Reading a minibinder's interface with a single-stranded DNA-binding protein

The binder covers a patch of Actinomycetota single-stranded DNA-binding protein where a strand bearing leucine, arginine and tyrosine lies near a helix bearing glutamates. The binder, 63 residues long, meets it with helices 1 and 3.

Target: MNTIQLIGRLTKDPELRYTNGGTATTTLRLAIPRRKRDGEEQPPVYVDVVTFAKQAEAIAEHLSKGRRVAVTGRLEYREWKGQDDSPHSKHEVVADGVEFLDPPKSTTNGDAPAEPAYAGGEEPF

Starting binder: QSAYNLLREAMRANRRGLRDDALRYYRRAIEAAERAIATGEPEVVDEARPMLNVVRRRYRALQ

Predicted complex (target, then binder):
Amino acid sequence: MNTIQLIGRLTKDPELRYTNGGTATTTLRLAIPRRKRDGEEQPPVYVDVVTFAKQAEAIAEHLSKGRRVAVTGRLEYREWKGQDDSPHSKHEVVADGVEFLDPPKSTTNGDAPAEPAYAGGEEPF
Amino acid sequence: QSAYNLLREAMRANRRGLRDDALRYYRRAIEAAERAIATGEPEVVDEARPMLNVVRRRYRALQ
């Protein structure tokens, strides 16, 4: 089983890029809050979430820094070489779906947002 | 990068049916991507060239 469910806020604007074949990719960097430990605040967990094709373009169009999202996806690992042929690797979440969680006013999570609630290639849940 | 931001604005204008605004944003995105390629920096060129190809195609299709 390989599934991840996350709720967090974008730390910066989405990064939209295109492959040589013209496929869109968008990377979100999320700050995931942690539980307090011994009464102390913990730094958030930072994670990159990758989306593709029409989902990637919709996310780049609708989201910006500070927006709150729910992500369902899978953990993936990739490796590449830098410009100086140095090895690089990272774990990423590949999104199956991204849900926009910001409400239209100061209310708790779970209210219908004022913006599109879903951006992806599949229907929400 | 400013080309990505202009493409984002073009997509938003196009979704709203604002064709003239979308075309203007696409044209500005093309110009920004062309300036990025003109720097000659390999990383910048490699990012900008695939984007320029996509934006040009969309610009033509919307005209």
């Amino acid at each position: 089983m390989n599934t991840i469910q996350l709720i967090g806020r974008l730390t910066k604007d989405p990064e939209l890029r295109y492959t040589n074949g013209g496929t869109a990719t968008t990377t979100l960097r999320l700050a995931i809050p942690r539980r307090k430990r011994d009464g102390e605040e913990q730094p958030p967990v930072y994670v990159d979430v990758v989306t593709f094709a029409k989902q990637a373009e919709a996310i780049a169009e609708h989201l910006s820094k500070g927006r709150r999202v729910a992500v369902t996806g899978r953990l993936e690992y990739r490796e590449w070489k830098g410009q100086d042929d140095s090895p690089h690797s990272k774990h990423e979440v590949v999104a199956d779906g991204v849900e926009f969680l910001d409400p239209p006013k100061s209310t708790t999570n779970g209210d219908a947002p004022a913006e599109p609630a879903y951006a992806g290639g599949e229907e929400p849940f | 990068q400013s080309a990505y931001n202009l493409l984002r604005e073009a997509m938003r204008a196009n979704r709203r049916g604002l064709r003239d605004d979308a075309l203007r944003y696409y044209r500005r995105a093309i110009e920004a991507a062309e300036r990025a390629i003109a720097t000659g920096e390999p990383e910048v060129v490699d990012e900008a060239r695939p984007m320029l190809n996509v934006v040009r195609r969309r610009y033509r299709a919307l005209q």

All structures and binding outcomes here are computed predictions, and none comes from an experiment. Each round makes substitutions in the template, the best binder so far, and is judged against it.

1. What happens when R8Y and P50Y put tyrosines on both helices? Result: Predicted affinity decreases. The template's Arg8 forms a salt bridge with target Asp13 and a hydrogen bond to the Ala60 backbone, while its Pro50 rests on target Tyr18, Thr19 and Asn20. The variant has no reliable placement, and either substitution could be responsible.

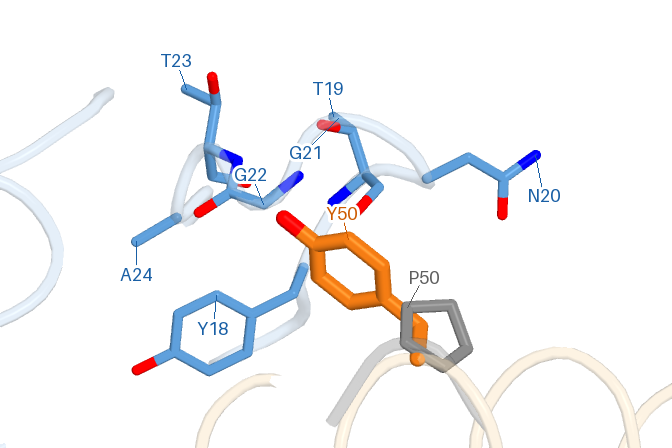
P50Y laid onto the template's pose near target Tyr18, Thr19 and Asn20, with the old side chain gray, the new orange and target residues blue. In every panel, a dashed line is a polar contact in that particular model; the text goes by what most predictions agree on, which may be fewer bonds.

2. How does the binder take R8P, R12K and E47K? Result: Predicted affinity is about unchanged. Pro8 trades arginine's polar bonds for packing on target Leu16 and Ala60, Lys12 only grazes target Glu61, and Lys47 brings like charge to target Arg17, formerly a salt-bridge partner. The binder shifts, which may offset these losses.

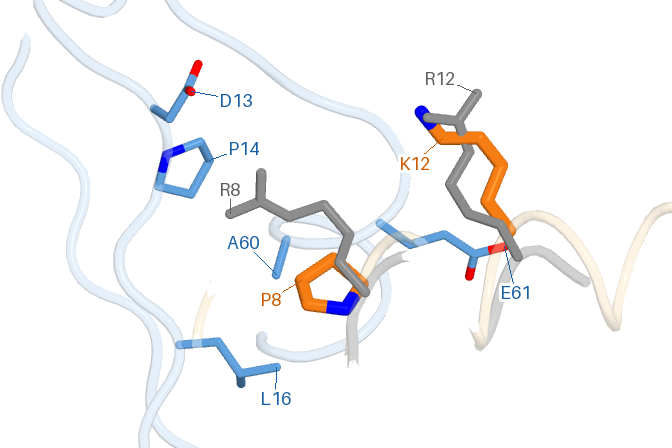
R8P and R12K near target Asp13, Leu16, Ala60 and Glu61.

3. What does Y4R do on helix 1? Result: The score holds about level. Like tyrosine, arginine lies against target Leu16. It also reaches target Glu15 but approaches the positive Arg17, so attraction and repulsion may cancel.

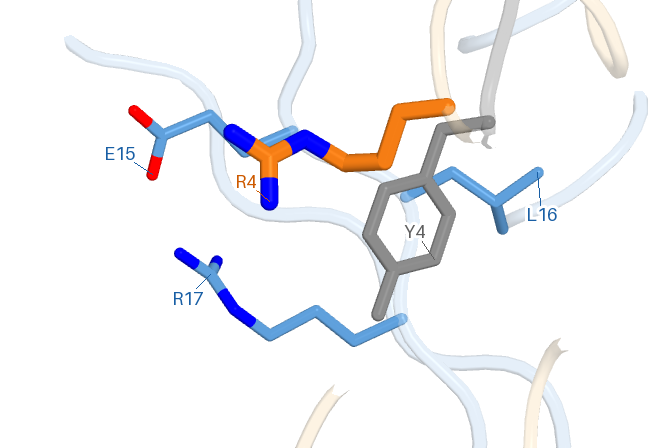
Y4R beside target Glu15, Leu16 and Arg17.

4. What follows from R8N, E43S and R58L? Result: Together they are expected to hurt, and no dependable pose emerges. They remove the side chains that pair with target Asp13, Gln83 and Glu57, respectively, so the cost cannot be assigned to any one.

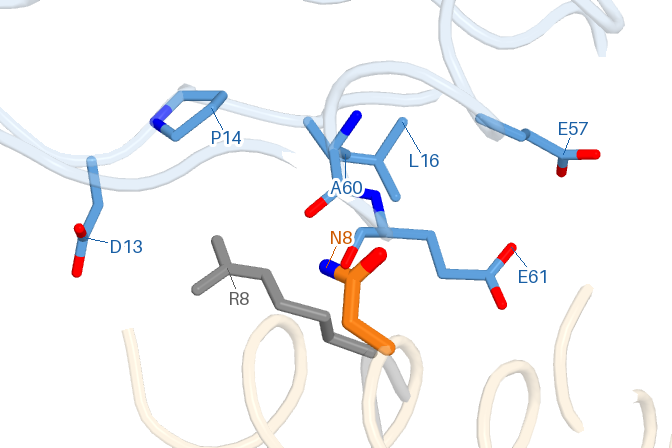
R8N laid onto the template's pose near target Asp13 and Ala60.

5. How do Y4L, R8L and V54T fare? Result: The variant is inferior by the score, and its placement is uncertain. The binder's Tyr4 and Val54 previously pack on target Leu16 and Tyr18. Leucine cannot supply Arg8's polar bonds, one possible cause among several.

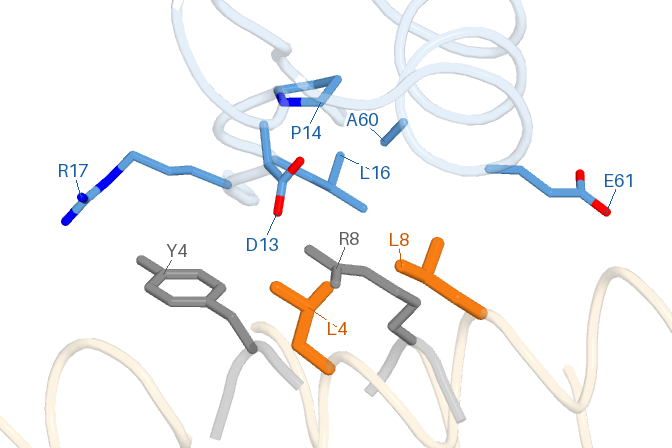
R8L and Y4L near target Asp13, Leu16 and Ala60.

6. What about R58F, on helix 3? Result: Predicted affinity falls, with no trustworthy pose. The template's Arg58 forms a salt bridge with target Glu57, and a bulky, uncharged ring probably suits that acidic neighbor poorly.

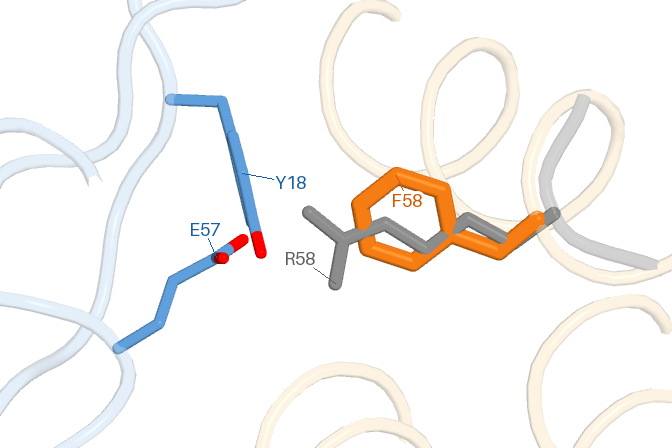
R58F laid onto the template's pose near target Tyr18 and Glu57.

7. And R58K at the same position? Result: Predicted affinity increases, and Lys58 enters the template. Lysine keeps the salt bridge to target Glu57, while the binder's Glu43 loses its hydrogen bond to target Gln83. These contacts do not explain the gain.

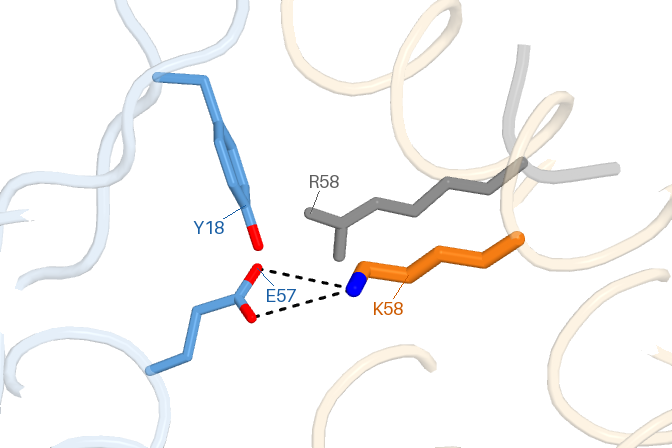
R58K near target Tyr18 and Glu57.

8. What does trimming a side chain with L7A do? Result: It is expected to hurt. Leucine packs on target Tyr18, whereas alanine makes no lasting contact. The binder's Met51 now meets that ring, apparently without replacing the lost hydrophobic packing.

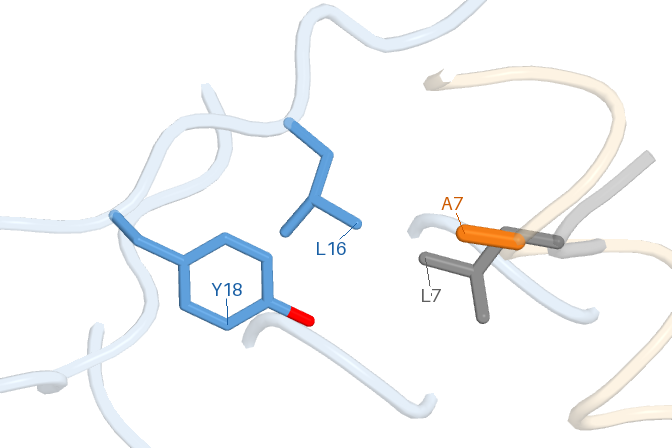
L7A near target Leu16 and Tyr18.

9. How are two acids, R8D and V54E, received? Result: Predicted affinity drops sharply, and the binder finds no convincing pose. The original residues rest on target Ala60 and Tyr18. Plausibly, Asp8 is repelled by target Asp13, or Glu54 is costly to bury against a ring.

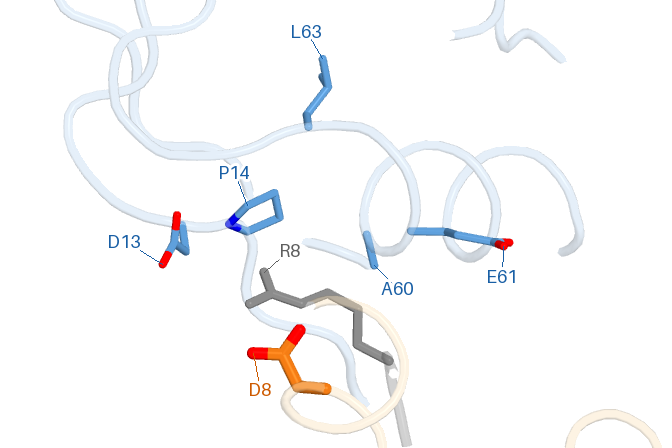
R8D near target Asp13, Ala60 and Glu61.

10. What comes of shortening side chains with Y4S, E43D and E47D? Result: The variant is far superior by the score and becomes the template. Tyr4 hydrogen-bonds to the target backbone at Pro14; Ser4 does so at Leu16 and still packs there. Asp47 keeps the salt bridge to target Arg17, and position 43 has no stable contact before or after. The binder's Arg8, Met11 and Arg12 gain contacts with target Pro14, Glu57 and Leu63, respectively. Serine may let helix 1 sit closer, but the credit belongs to the set.

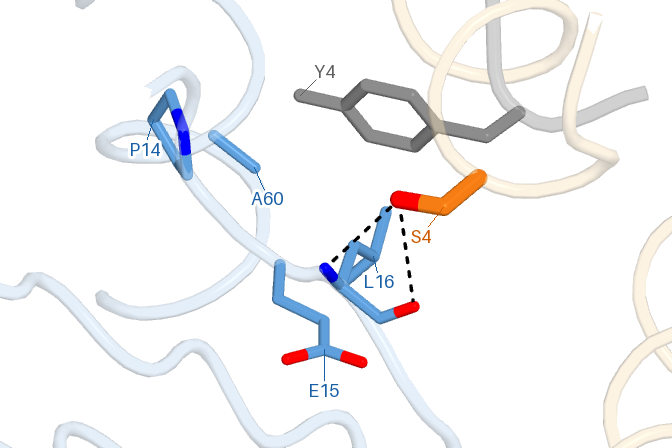
Y4S near target Pro14, Glu15 and Leu16.

11. What is the effect of L7F with V54S? Result: Predicted affinity decreases greatly. Phe7 still touches target Leu16 and Tyr18, and Ser54 still touches Tyr18, but the binder's Met11 leaves target Glu57. Such similar contacts hardly explain so large a loss.

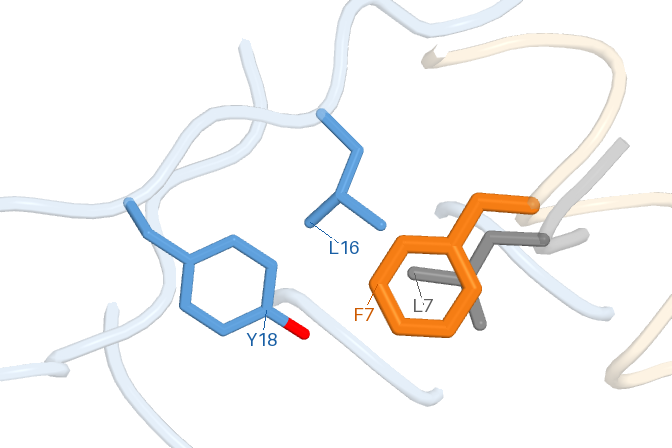
L7F against target Leu16 and Tyr18.

12. Where do R12N and P50H lead? Result: The pair is inferior by the score. His50 keeps proline's packing and adds a hydrogen bond to the backbone of target Tyr18. Asn12 retains the backbone bond to target Glu61 but loses packing there and the bond to Leu63; binder Met11 also leaves target Glu57. The losses may outweigh the new bond.

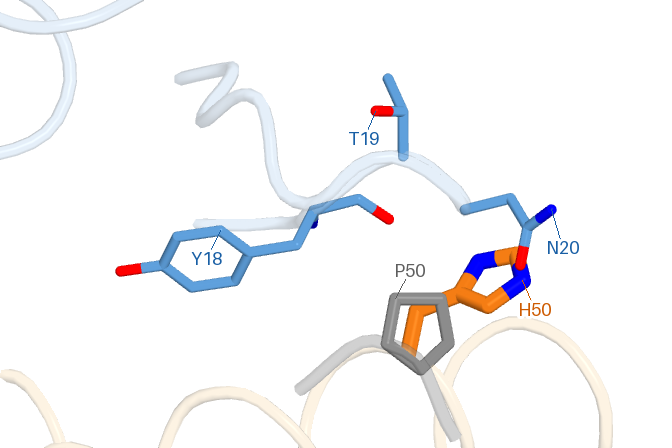
P50H against target Tyr18, Thr19 and Asn20.

13. How does the template respond to S4Y and R8W? Result: They are expected to hurt badly, leaving no credible pose. Ser4's bond to target Leu16 is at stake, along with Arg8's salt bridge to target Asp13 and backbone bonds to Ala60 and Leu63. Either ring may crowd helix 1 off the surface.

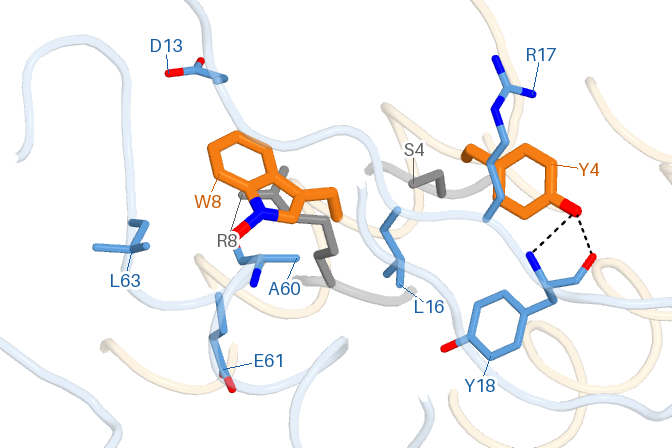
R8W and S4Y near target Asp13, Leu16, Ala60 and Leu63.

14. What does M51I, one hydrophobic residue for another, change? Result: Predicted affinity declines. Methionine packs on target Tyr18, while the shorter, branched isoleucine scarcely reaches it. A new hydrogen bond from binder Asp43 to target Gln83 apparently does not compensate.

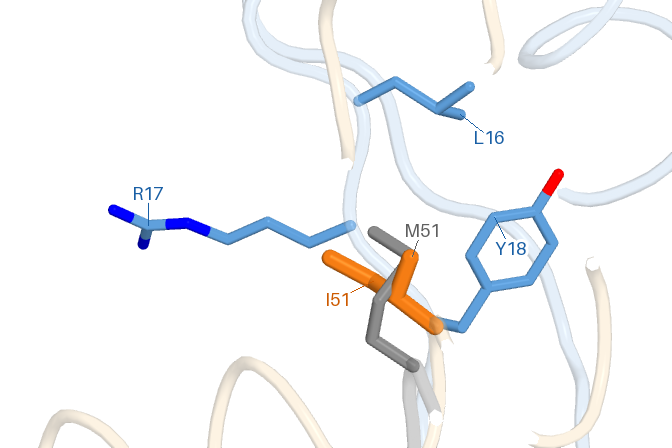
M51I near target Leu16, Arg17 and Tyr18.

15. What does S4L do by itself? Result: Predicted affinity falls steeply. Leucine touches target Leu16 but lacks serine's hydrogen bond. The binder's Leu7 also loses target Leu16, and its Arg8 loses packing on Asp13 and Pro14, although its Val54 gains target Gly22. This suggests that a small polar residue here helps seat helix 1.

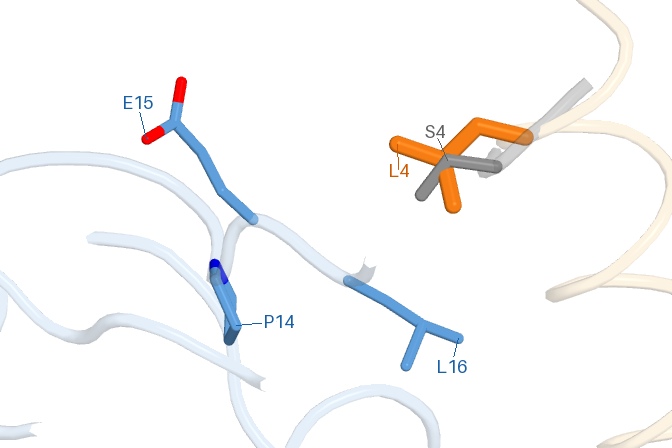
S4L beside target Pro14, Glu15 and Leu16.

16. How do R15T and V54H compare with the template? Result: They are expected to help, and both are carried forward. Arg15 packs on target Glu61 and His62 and hydrogen-bonds to His62; Thr15 bonds to Glu61 instead. His54 keeps valine's packing on target Tyr18 and adds a hydrogen bond. Binder Arg12 gains a bond to target Ser64, while binder Lys58 loses its salt bridge. Either substitution may drive the gain.

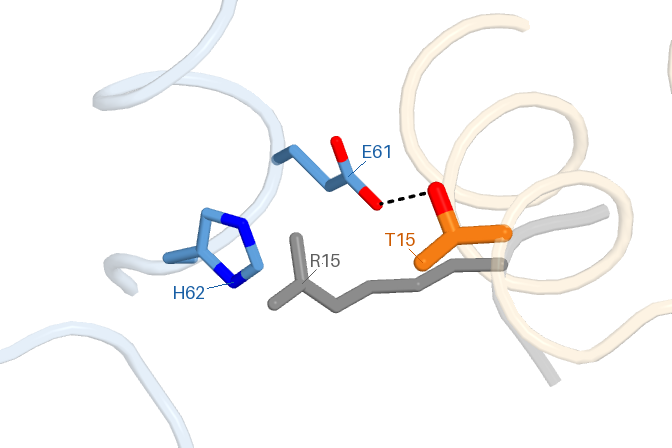
R15T near target Glu61 and His62.

17. What if R8V and D47M replace two charges with hydrophobic groups? Result: The variant scores below the template. Val8 keeps only the packing on target Ala60, and Met47 merely leans on target Arg17. Both salt bridges vanish, as does binder Arg12's bond to target Ser64, which probably accounts for the decline.

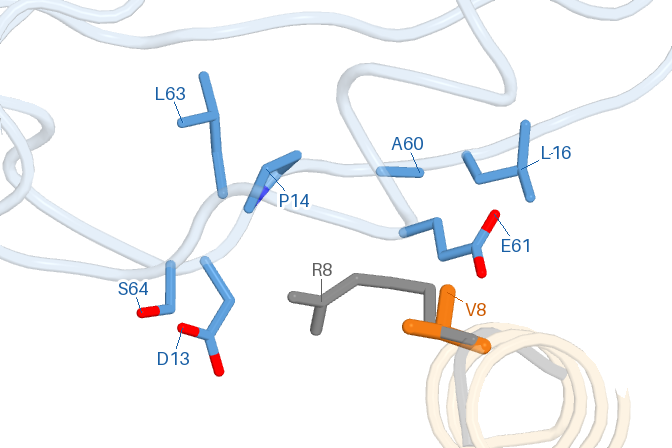
R8V near target Asp13, Pro14, Ala60 and Leu63.

18. What do S4H and R16Q bring? Result: Predicted affinity decreases markedly, and the placement is unreliable. The binder's Arg16 only brushes target Ala112, whereas Ser4 bonds to the backbone of target Leu16. The larger histidine is the likelier cause, though it is not tested alone.

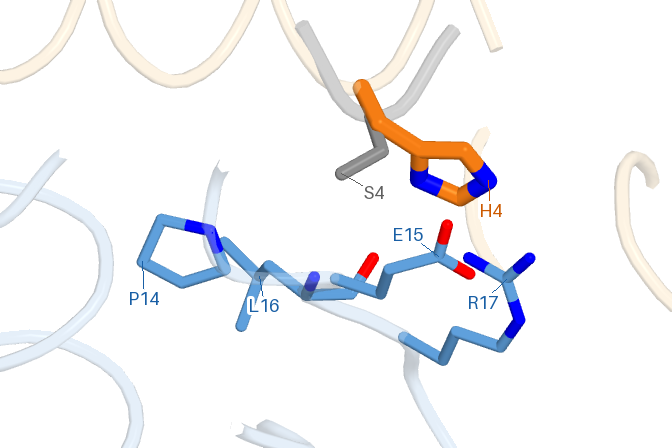
S4H near target Pro14, Glu15, Leu16 and Arg17.

The best design is the template from round 16, carrying Y4S, R15T, E43D, E47D, V54H and R58K. It is far superior to the start by the score, and its interface is predicted with confidence.

Final binder: QSASNLLREAMRANTRGLRDDALRYYRRAIEAAERAIATGEPDVVDDARPMLNHVRRKYRALQ

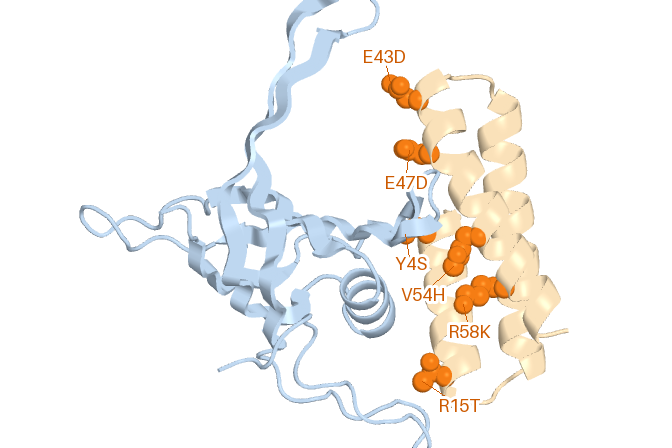
The final complex, with the target pale blue, the binder pale orange and side chains that differ from the start as orange spheres.

On binder helix 1, the predictions favor a small hydrogen-bonding serine at position 4 against the backbone of target Leu16, and leucine at 7 on target Leu16 and Tyr18. They favor arginine at 8 for target Asp13 and the nearby backbone, although one shifted variant tolerates proline. Binder Met11, Arg12 and Thr15 gather around target Glu61.

On helix 3, they favor an acid at 47 facing target Arg17, with Pro50, Met51 and His54 packed around target Tyr18 and the histidine also hydrogen-bonding to it. Lysine is preferred at 58, though its salt bridge does not persist. The predictions argue against replacing Ser4 with something bulky, shortening the side chains at 7 or 51, placing phenylalanine at 58, and combinations that put an acid or an aromatic ring at 8.